# Substitutions in a minibinder against a Verrucomicrobiota peptidylprolyl isomerase

Target: MARPPLPARLVLPWLALLLAAPVQAADPGLPDGLYAEFGTPRGTIVCELHHHKAPLTVASFVGLAEGKLGPAPRRPYFDGLTFHRVVPDFVIQGGDPTGTGDGGPGYTFPDEFVPGLRHEAAGILSMANKGPDTNGSQFFLTLRETNRLNYLHSVFGRVVRGLEVLPKIQRGDKMTVKILRLGAAARAFRADEGTVKELAARTRKYTALPEPGPAAHFDDPSKVLPLEPPRARYFNFKLANFERTTGRRILARIHPKSPTAAEDAQPGAFMRSLAEKLGTARDGALAVYFVDDDSWRIWVGDTLTSQFAGKPGTAAELTKSGAIHDVKEALLEAAQARGNADFKQQQETLAAAKQPPPPPGQRVKLQADAVLDSLIFKLEPR

Starting binder: MKRLIRFLEEFLDKRPKLHRLLEEEFFDSGSSSFTLDENSPLFKIVLRIYLEYFFGIFGRRRRRS

Structure prediction before any mutation:
Amino acid sequence: MARPPLPARLVLPWLALLLAAPVQAADPGLPDGLYAEFGTPRGTIVCELHHHKAPLTVASFVGLAEGKLGPAPRRPYFDGLTFHRVVPDFVIQGGDPTGTGDGGPGYTFPDEFVPGLRHEAAGILSMANKGPDTNGSQFFLTLRETNRLNYLHSVFGRVVRGLEVLPKIQRGDKMTVKILRLGAAARAFRADEGTVKELAARTRKYTALPEPGPAAHFDDPSKVLPLEPPRARYFNFKLANFERTTGRRILARIHPKSPTAAEDAQPGAFMRSLAEKLGTARDGALAVYFVDDDSWRIWVGDTLTSQFAGKPGTAAELTKSGAIHDVKEALLEAAQARGNADFKQQQETLAAAKQPPPPPGQRVKLQADAVLDSLIFKLEPR
Amino acid sequence: MKRLIRFLEEFLDKRPKLHRLLEEEFFDSGSSSFTLDENSPLFKIVLRIYLEYFFGIFGRRRRRS
């Protein structure tokens, strides 16, 4: 006995409803917000844009993507551009109309650093640059945590879909960029030339010393850190950028000699005296590396000790209880260990490539990365 | 010069850990718009590494064994 065939006429009405019902333009999986949808040969990447926290950077990016900014005739700026720089397990970078790394949209705009927006994972969307206040159109997406870039590059978004696409991107892959404006606030967000100019005019510009030195945020008078590239310069930029963003001063020094017994006759006397001389004894922080004993010390200004310790109390109370000492010791132990581990990895990588080991100063640089990022994390305004 | 740059890029593509190490060092120094070209410090470093690798293949110590 043959089974009755499924009636085709019963299937057709349901099939027609299915074909007519889906609205592919509507995406119920994304909350209201502003998004960039990257079309690539390797798949689709969707980034949430932090337009409420980083309105200047987002306005420039969106305005370029929508053809409201850039050179005439204005068109969707990123469409057809490439990921011209692809670095395995680090970043993918694009947004250069020349594909060379030197190109831009015919304008630049100031850095927009935001406490809490960090290069802390894969899938962070951030601006490439050539130093302070040189943002153009070039951007990158991280492939891993790289907090060393915090307060050097302006974070303005994060991947919310297609994170798995990032490691598949190859140098020269072309992109398209479509802005998704979901909800009334996103639709109202202005990204025209007037808006970018207005926001840029209100943004605090870099005015600190550009080079390391005794009056700068960072100093390395004996040139302990490697000079190519000039690592002390970019530590100086990072700390100056933290201050112009937060109003909180962190200074750092590579100091040739640890204090004598007389200079440090009372616990912390040398660091207190140096912090007083540099103006950070009360309202700032100071990190010092002593070359001769291979050690770091930090001073946290009196007004910052409660936040640094994560406990209520005056500086005197937290010092007496040992809370400040305990947090300093834990911070420095972890930061030095991370810097040493990164240095060992660099030694191994260079050895596998039959290259000389890194110079000794590179270990200090990697420790400084970790020390300064840890201080910044502790001292960012909440 | 473009052929040499492309060859150095392919050299780095085959050595992802070395590639990351070099690029991170220049990125960390705030020069992220920087690419490999004959006028760049990164170009000089990559070229030196390539030449040392090439001489090491010949076993000359590069000149000394």

All structures and binding outcomes here are predictions, with no affinity measurements behind them.

## p.Glu23Gln + p.Ser32Leu + p.Pro41Asp

What happens when two polar contacts change? The binder's Glu23 forms a salt bridge with target Arg85, Ser32 hydrogen-bonds to target Arg85, Gln93 and Asn129, and Pro41 has no steady partner.

The mutant ranks lower than the starting baseline. Gln23 only hydrogen-bonds to Arg85, Leu32 keeps just its backbone bond there, and binder Asp28 loses its salt bridges. The thinner polar network may be responsible.

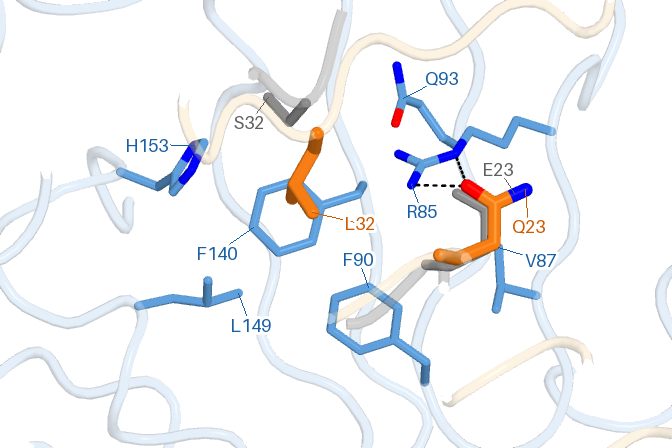
p.Ser32Leu and p.Glu23Gln near target Arg85 and Gln93, with old side chains gray, new ones orange and target residues blue. Here and below, any dashes link polar atoms that lie close in one sampled model; the text goes by what most predictions agree on, which may be fewer bonds.

## p.Leu21Trp + p.Glu23Asp + p.Phe34Trp

Is there room for two tryptophans and a shorter acid? Binder Leu21 rests against target Gln346, Thr349 and Leu350, while Glu23 and the Phe34 backbone engage target Arg85.

By the model, this mutant is far less likely to bind. It has no reliable placement, so crowding is only a guess.

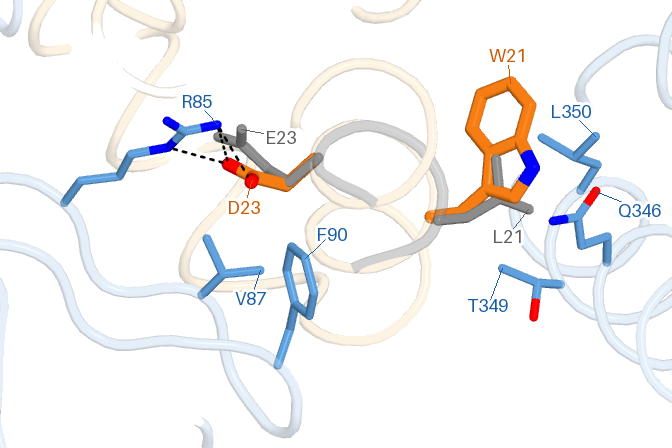
p.Leu21Trp and p.Glu23Asp with target Arg85, Gln346, Thr349 and Leu350.

## p.Glu9Val + p.Pro16His + p.Leu18Val

How do substitutions in the first two helices fare? Binder Glu9 pairs with target Arg171, Pro16 touches target Pro88, and Leu18 meets target Ala353.

The ranking falls sharply, and the binder's position is too uncertain to assign contacts. Valine's poor helix propensity could contribute.

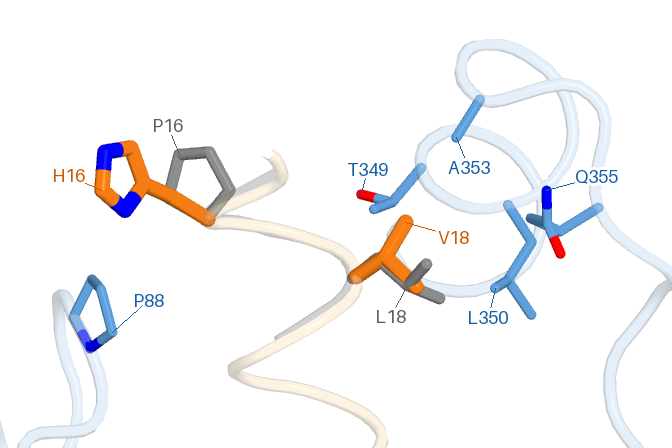
p.Leu18Val and p.Pro16His near target Pro88 and Ala353.

## p.Phe27Ser + p.Ser29Trp + p.Gly30Tyr

Can the loop's aromatic bulk move along the chain? Binder Phe27 nestles among target Arg85, Phe90, Phe140, Leu149 and His153. Ser29 touches target Pro229 and Tyr234, and Gly30 bonds to target Gly131.

The mutant ranks about level, and the baseline stays. The binder shifts: Ser27 loses steady contact, Trp29 only grazes the target, and Tyr30 lies against Asn129, Gly131, Tyr234 and Phe237. New packing may offset the old.

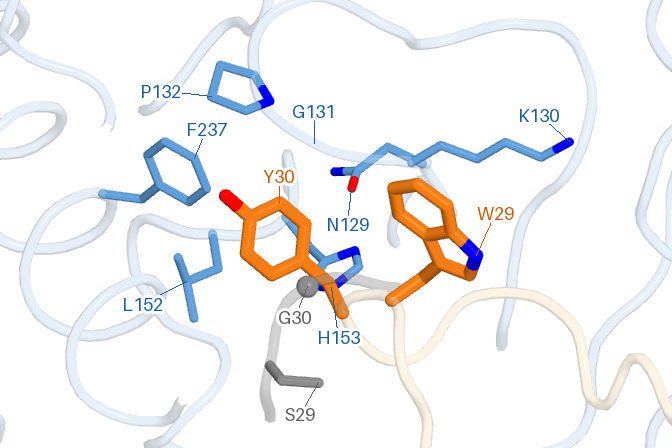
p.Gly30Tyr and p.Ser29Trp near target Asn129, Gly131 and Phe237.

## p.Glu9Tyr + p.Phe26Tyr + p.Glu52Asn

What do two tyrosines and an amide do? Binder Glu9 pairs with target Arg171, Phe26 leans on target Pro229, and Glu52 brushes target Gln355 and Pro356.

This mutant ranks higher and becomes the baseline. Tyr9 packs against Arg171, Tyr26 adds a hydrogen bond to target Glu228, and Asn52 bonds to Gln355 and the target's Lys354 backbone. The added bonds plausibly help, though no substitution is isolated.

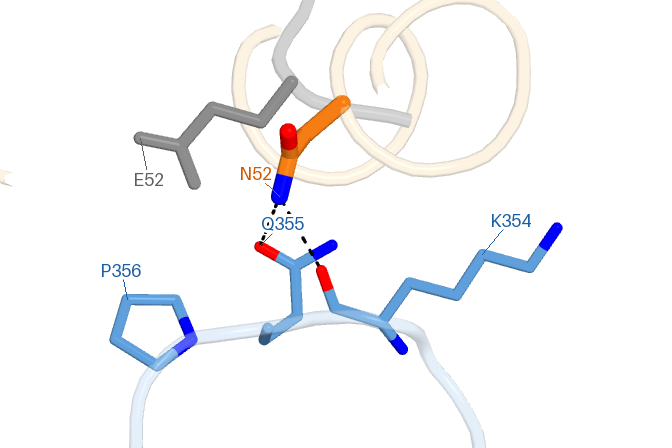
p.Glu52Asn beside target Lys354, Gln355 and Pro356.

## p.Glu23Asp + p.Phe27Tyr + p.Tyr53Leu

Do modest side-chain changes matter? Binder Glu23 pairs with target Arg85, Phe27 fills the pocket around target Phe90, and Tyr53 covers target Ala353 and Lys354.

Binding becomes less likely, by the model. Asp23 and Leu53 keep those partners, but Tyr27 makes no lasting contact. Its hydroxyl may suit the largely hydrophobic pocket poorly.

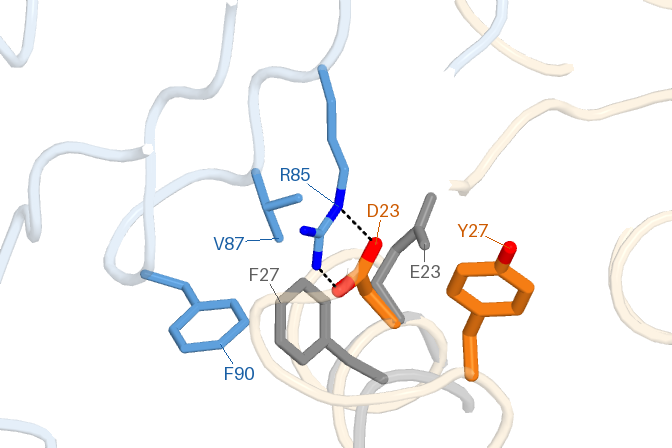
p.Phe27Tyr and p.Glu23Asp near target Arg85 and Phe90, with the old binder overlaid on the new pose.

## p.Asp13Asn + p.Arg20Tyr + p.Ile49Leu

What follows from removing two charges? Binder Asp13 forms a salt bridge with target Arg171, Arg20 lies against target Asp89, Phe90 and the like-charged Arg144, and Ile49 contacts target Gln355.

The mutant ranks far lower. Asn13 lets go of Arg171, Tyr20 keeps Phe90 and Arg144 but not Asp89, and Leu49 preserves its contacts. Losing the salt bridge may outweigh any relief from repulsion.

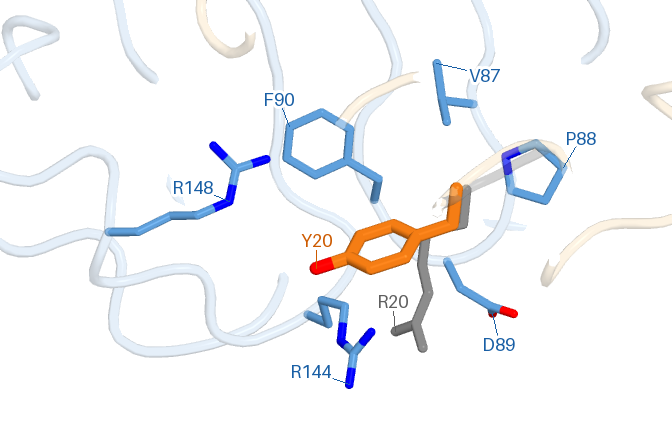
p.Arg20Tyr with target Asp89, Phe90 and Arg144.

## p.Leu22Ile + p.Ser29Tyr + p.Ile49Ala

What if the loop gains a ring while a helix loses bulk? Binder Leu22 has no steady partner, Ser29 touches target Pro229, and Ile49 packs against and backbone-bonds to target Gln355.

The model finds this mutant more likely to bind, making it the baseline. Tyr29 hydrogen-bonds to target Asp111 and settles among Asn129, Gly131, Pro132, Leu152 and Phe237. Ile22 remains unengaged, and Ala49 keeps the backbone bond. Filling that pocket probably helps, although all three substitutions carry forward together.

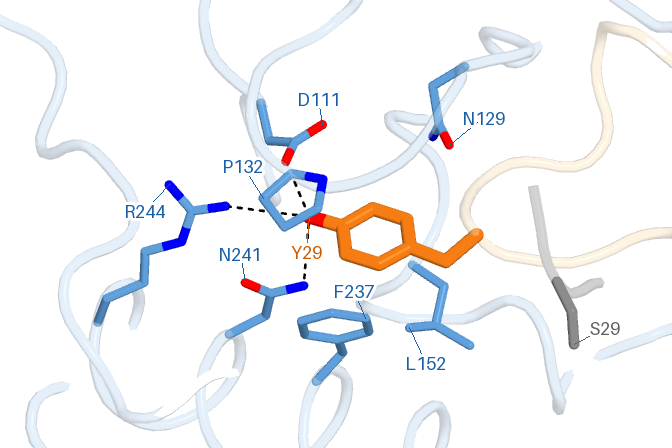
p.Ser29Tyr among target Asp111, Pro132, Leu152 and Phe237, with the old binder overlaid on the new pose.

## p.Tyr26Ala + p.Tyr29Trp + p.Ser32Leu

How does the binder respond to replacing three hydroxyl-bearing residues? Its Tyr26 touches target Pro229, Tyr29 reaches target Asp111, and Ser32 bonds to the target's Asn129 backbone.

The ranking hardly moves, leaving the baseline in place. Ala26 loses contact, Trp29 turns to target Pro229 and Pro230, and Leu32 packs against target Ala128 and Asn129. These contacts may compensate for the vacated pocket.

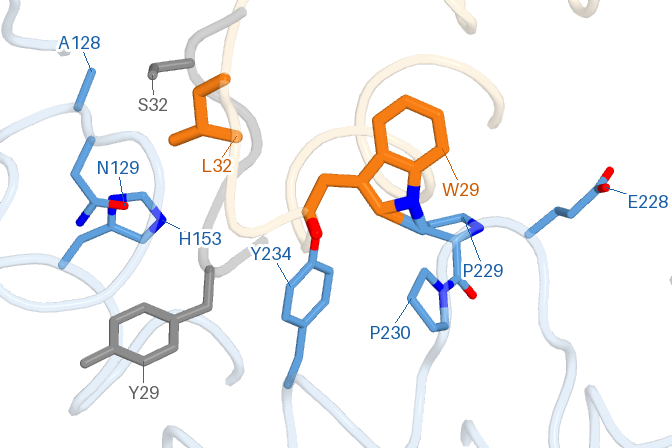
p.Tyr29Trp and p.Ser32Leu near target Ala128, Asn129, Pro229 and Pro230, with the old binder overlaid on the new pose.

## p.Leu18Ile + p.His19Glu + p.Tyr29Met

What do a branched isomer, an acid and a flexible chain bring? Binder Leu18 meets target Ala353, His19 covers target Val87 and Pro88, and Tyr29 occupies the pocket by target Asp111.

This mutant is much less likely to bind, by the model. Ile18 keeps Ala353, Glu19 loses Val87, and Met29 moves to target Pro229, Pro230 and Tyr234. Since Trp29 also left the pocket, without a drop, the helix substitutions may matter more.

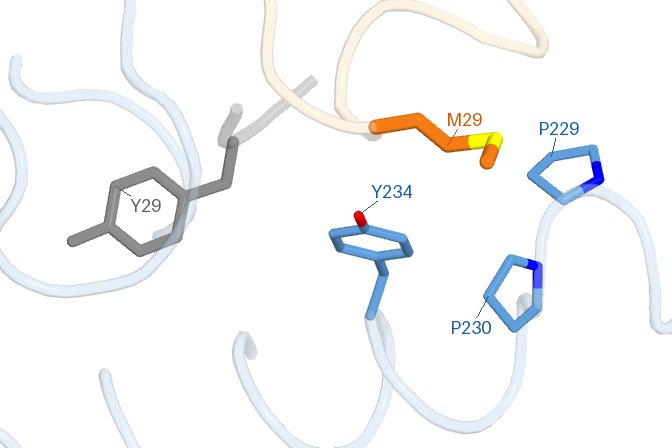
p.Tyr29Met beside target Pro229, Pro230 and Tyr234, with the old binder overlaid on the new pose.

## p.Asp28Glu + p.Tyr29Glu + p.Phe34Leu

Does a more acidic loop suit the target? Binder Asp28 pairs with target Arg148 and Arg231, Tyr29 bonds to target Asp111, and Phe34 rests on target Arg85.

The mutant ranks about the same and is not kept. Glu28 retains only packing against target Tyr234, Glu29 touches target Gly131, Tyr234 and Phe237, and Leu34 backbone-bonds to Arg85. The contacts do not explain why losing two salt bridges costs so little.

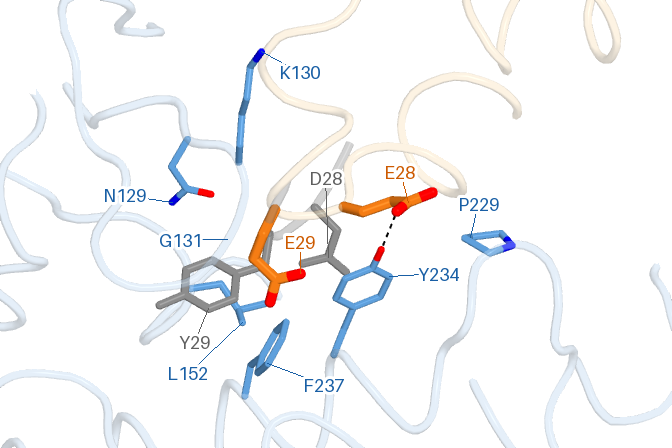
p.Tyr29Glu and p.Asp28Glu near target Gly131, Tyr234 and Phe237.

## p.Glu24Leu + p.Arg48Glu + p.Phe58Gly

Can packing replace a charge pair? Binder Glu24 touches target Phe90 and forms a salt bridge with Arg148, while Arg48 and Phe58 skim target Gln355 and Pro356, respectively.

By the model, binding is about as likely as before, so the baseline holds. Leu24 packs against Phe90 and Arg148, perhaps making up for the bridge. Glu48 stays peripheral, and Gly58 has no steady contact.

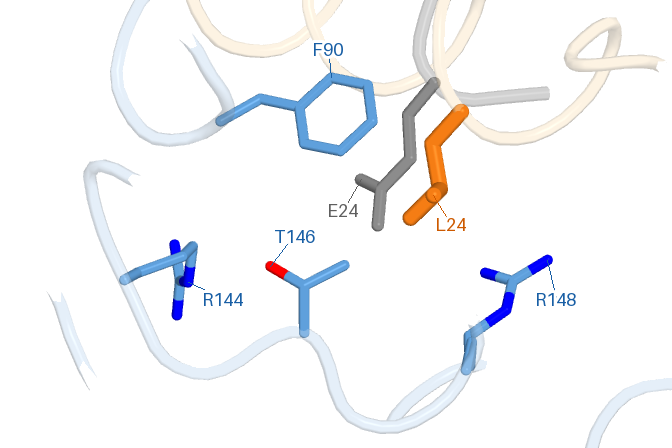
p.Glu24Leu beside target Phe90 and Arg148.

## p.Asp13Thr + p.Tyr29Val + p.Thr35Asn

What comes of changing three hydrogen-bonding side chains? Binder Asp13 pairs with target Arg171, Tyr29 bonds to target Asp111, and Thr35 bonds to the target's Thr100 backbone.

The mutant ranks far below the baseline. Thr13 loses Arg171, and Asn35 merely packs against Thr100. The binder shifts, putting Val29 among target Phe90, Phe140 and Leu149 while binder Phe27 loses Arg85 and Phe90. Both the rearrangement and the missing salt bridge may contribute.

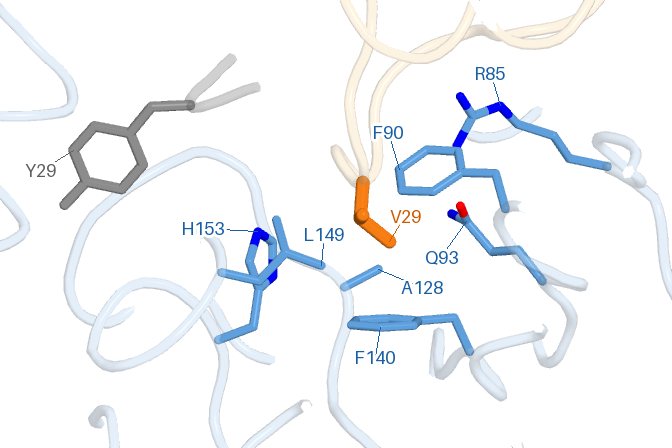
p.Tyr29Val among target Phe90, Phe140 and Leu149, with the old binder overlaid on the new pose.

## p.Tyr9Ser + p.Glu23Tyr + p.Tyr26Phe

What happens when the tyrosines are redistributed? Binder Tyr9 lies against target Arg171, Glu23 contacts target Arg85 and Val87, and Tyr26 touches target Pro229.

The ranking is essentially unchanged, as is the baseline. Ser9 scarcely reaches Arg171, Tyr23 keeps only Val87, and Phe26 packs against target Glu228 and Pro229. The Arg85 salt bridge appears dispensable here.

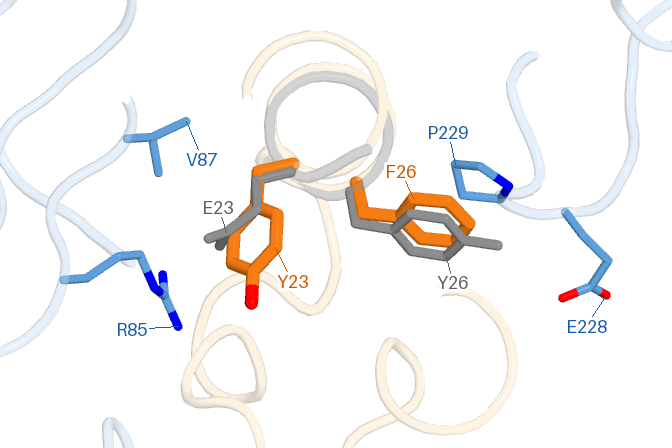
p.Glu23Tyr and p.Tyr26Phe with target Arg85, Val87, Glu228 and Pro229.

## Which design ranks highest, and what does this target want?

The best design carries p.Glu9Tyr + p.Leu22Ile + p.Phe26Tyr + p.Ser29Tyr + p.Ile49Ala + p.Glu52Asn. It ranks far higher than the start, with a confidently predicted interface.

Its sequence: MKRLIRFLYEFLDKRPKLHRLIEEEYFDYGSSSFTLDENSPLFKIVLRAYLNYFFGIFGRRRRRS

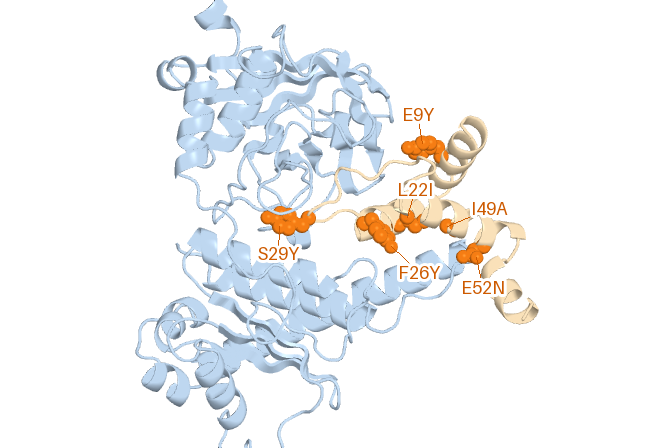
The final complex, with the target pale blue, the binder pale orange and side chains that differ from the start as orange spheres.

The predictions favor a binder with phenylalanine at 27 in the target's Phe90 pocket, tyrosine at 29 reaching target Asp111, and asparagine at 52 bonding to target Gln355, though other loop arrangements can rank similarly. They also favor keeping binder Asp13 opposite target Arg171, and binder Leu18, His19 and Leu21 against the target's Ala353, Val87 and Leu350, respectively. Binder Glu25, never varied, pairs with target Arg231 and Lys365, while the salt bridges from binder positions 23, 24 and 28 seem replaceable.

The predictions argue against a neutral residue at binder position 13, valine or isoleucine at 18, aspartate at 23 and tyrosine at 27. Each was tried only alongside other substitutions, so these warnings remain inferences.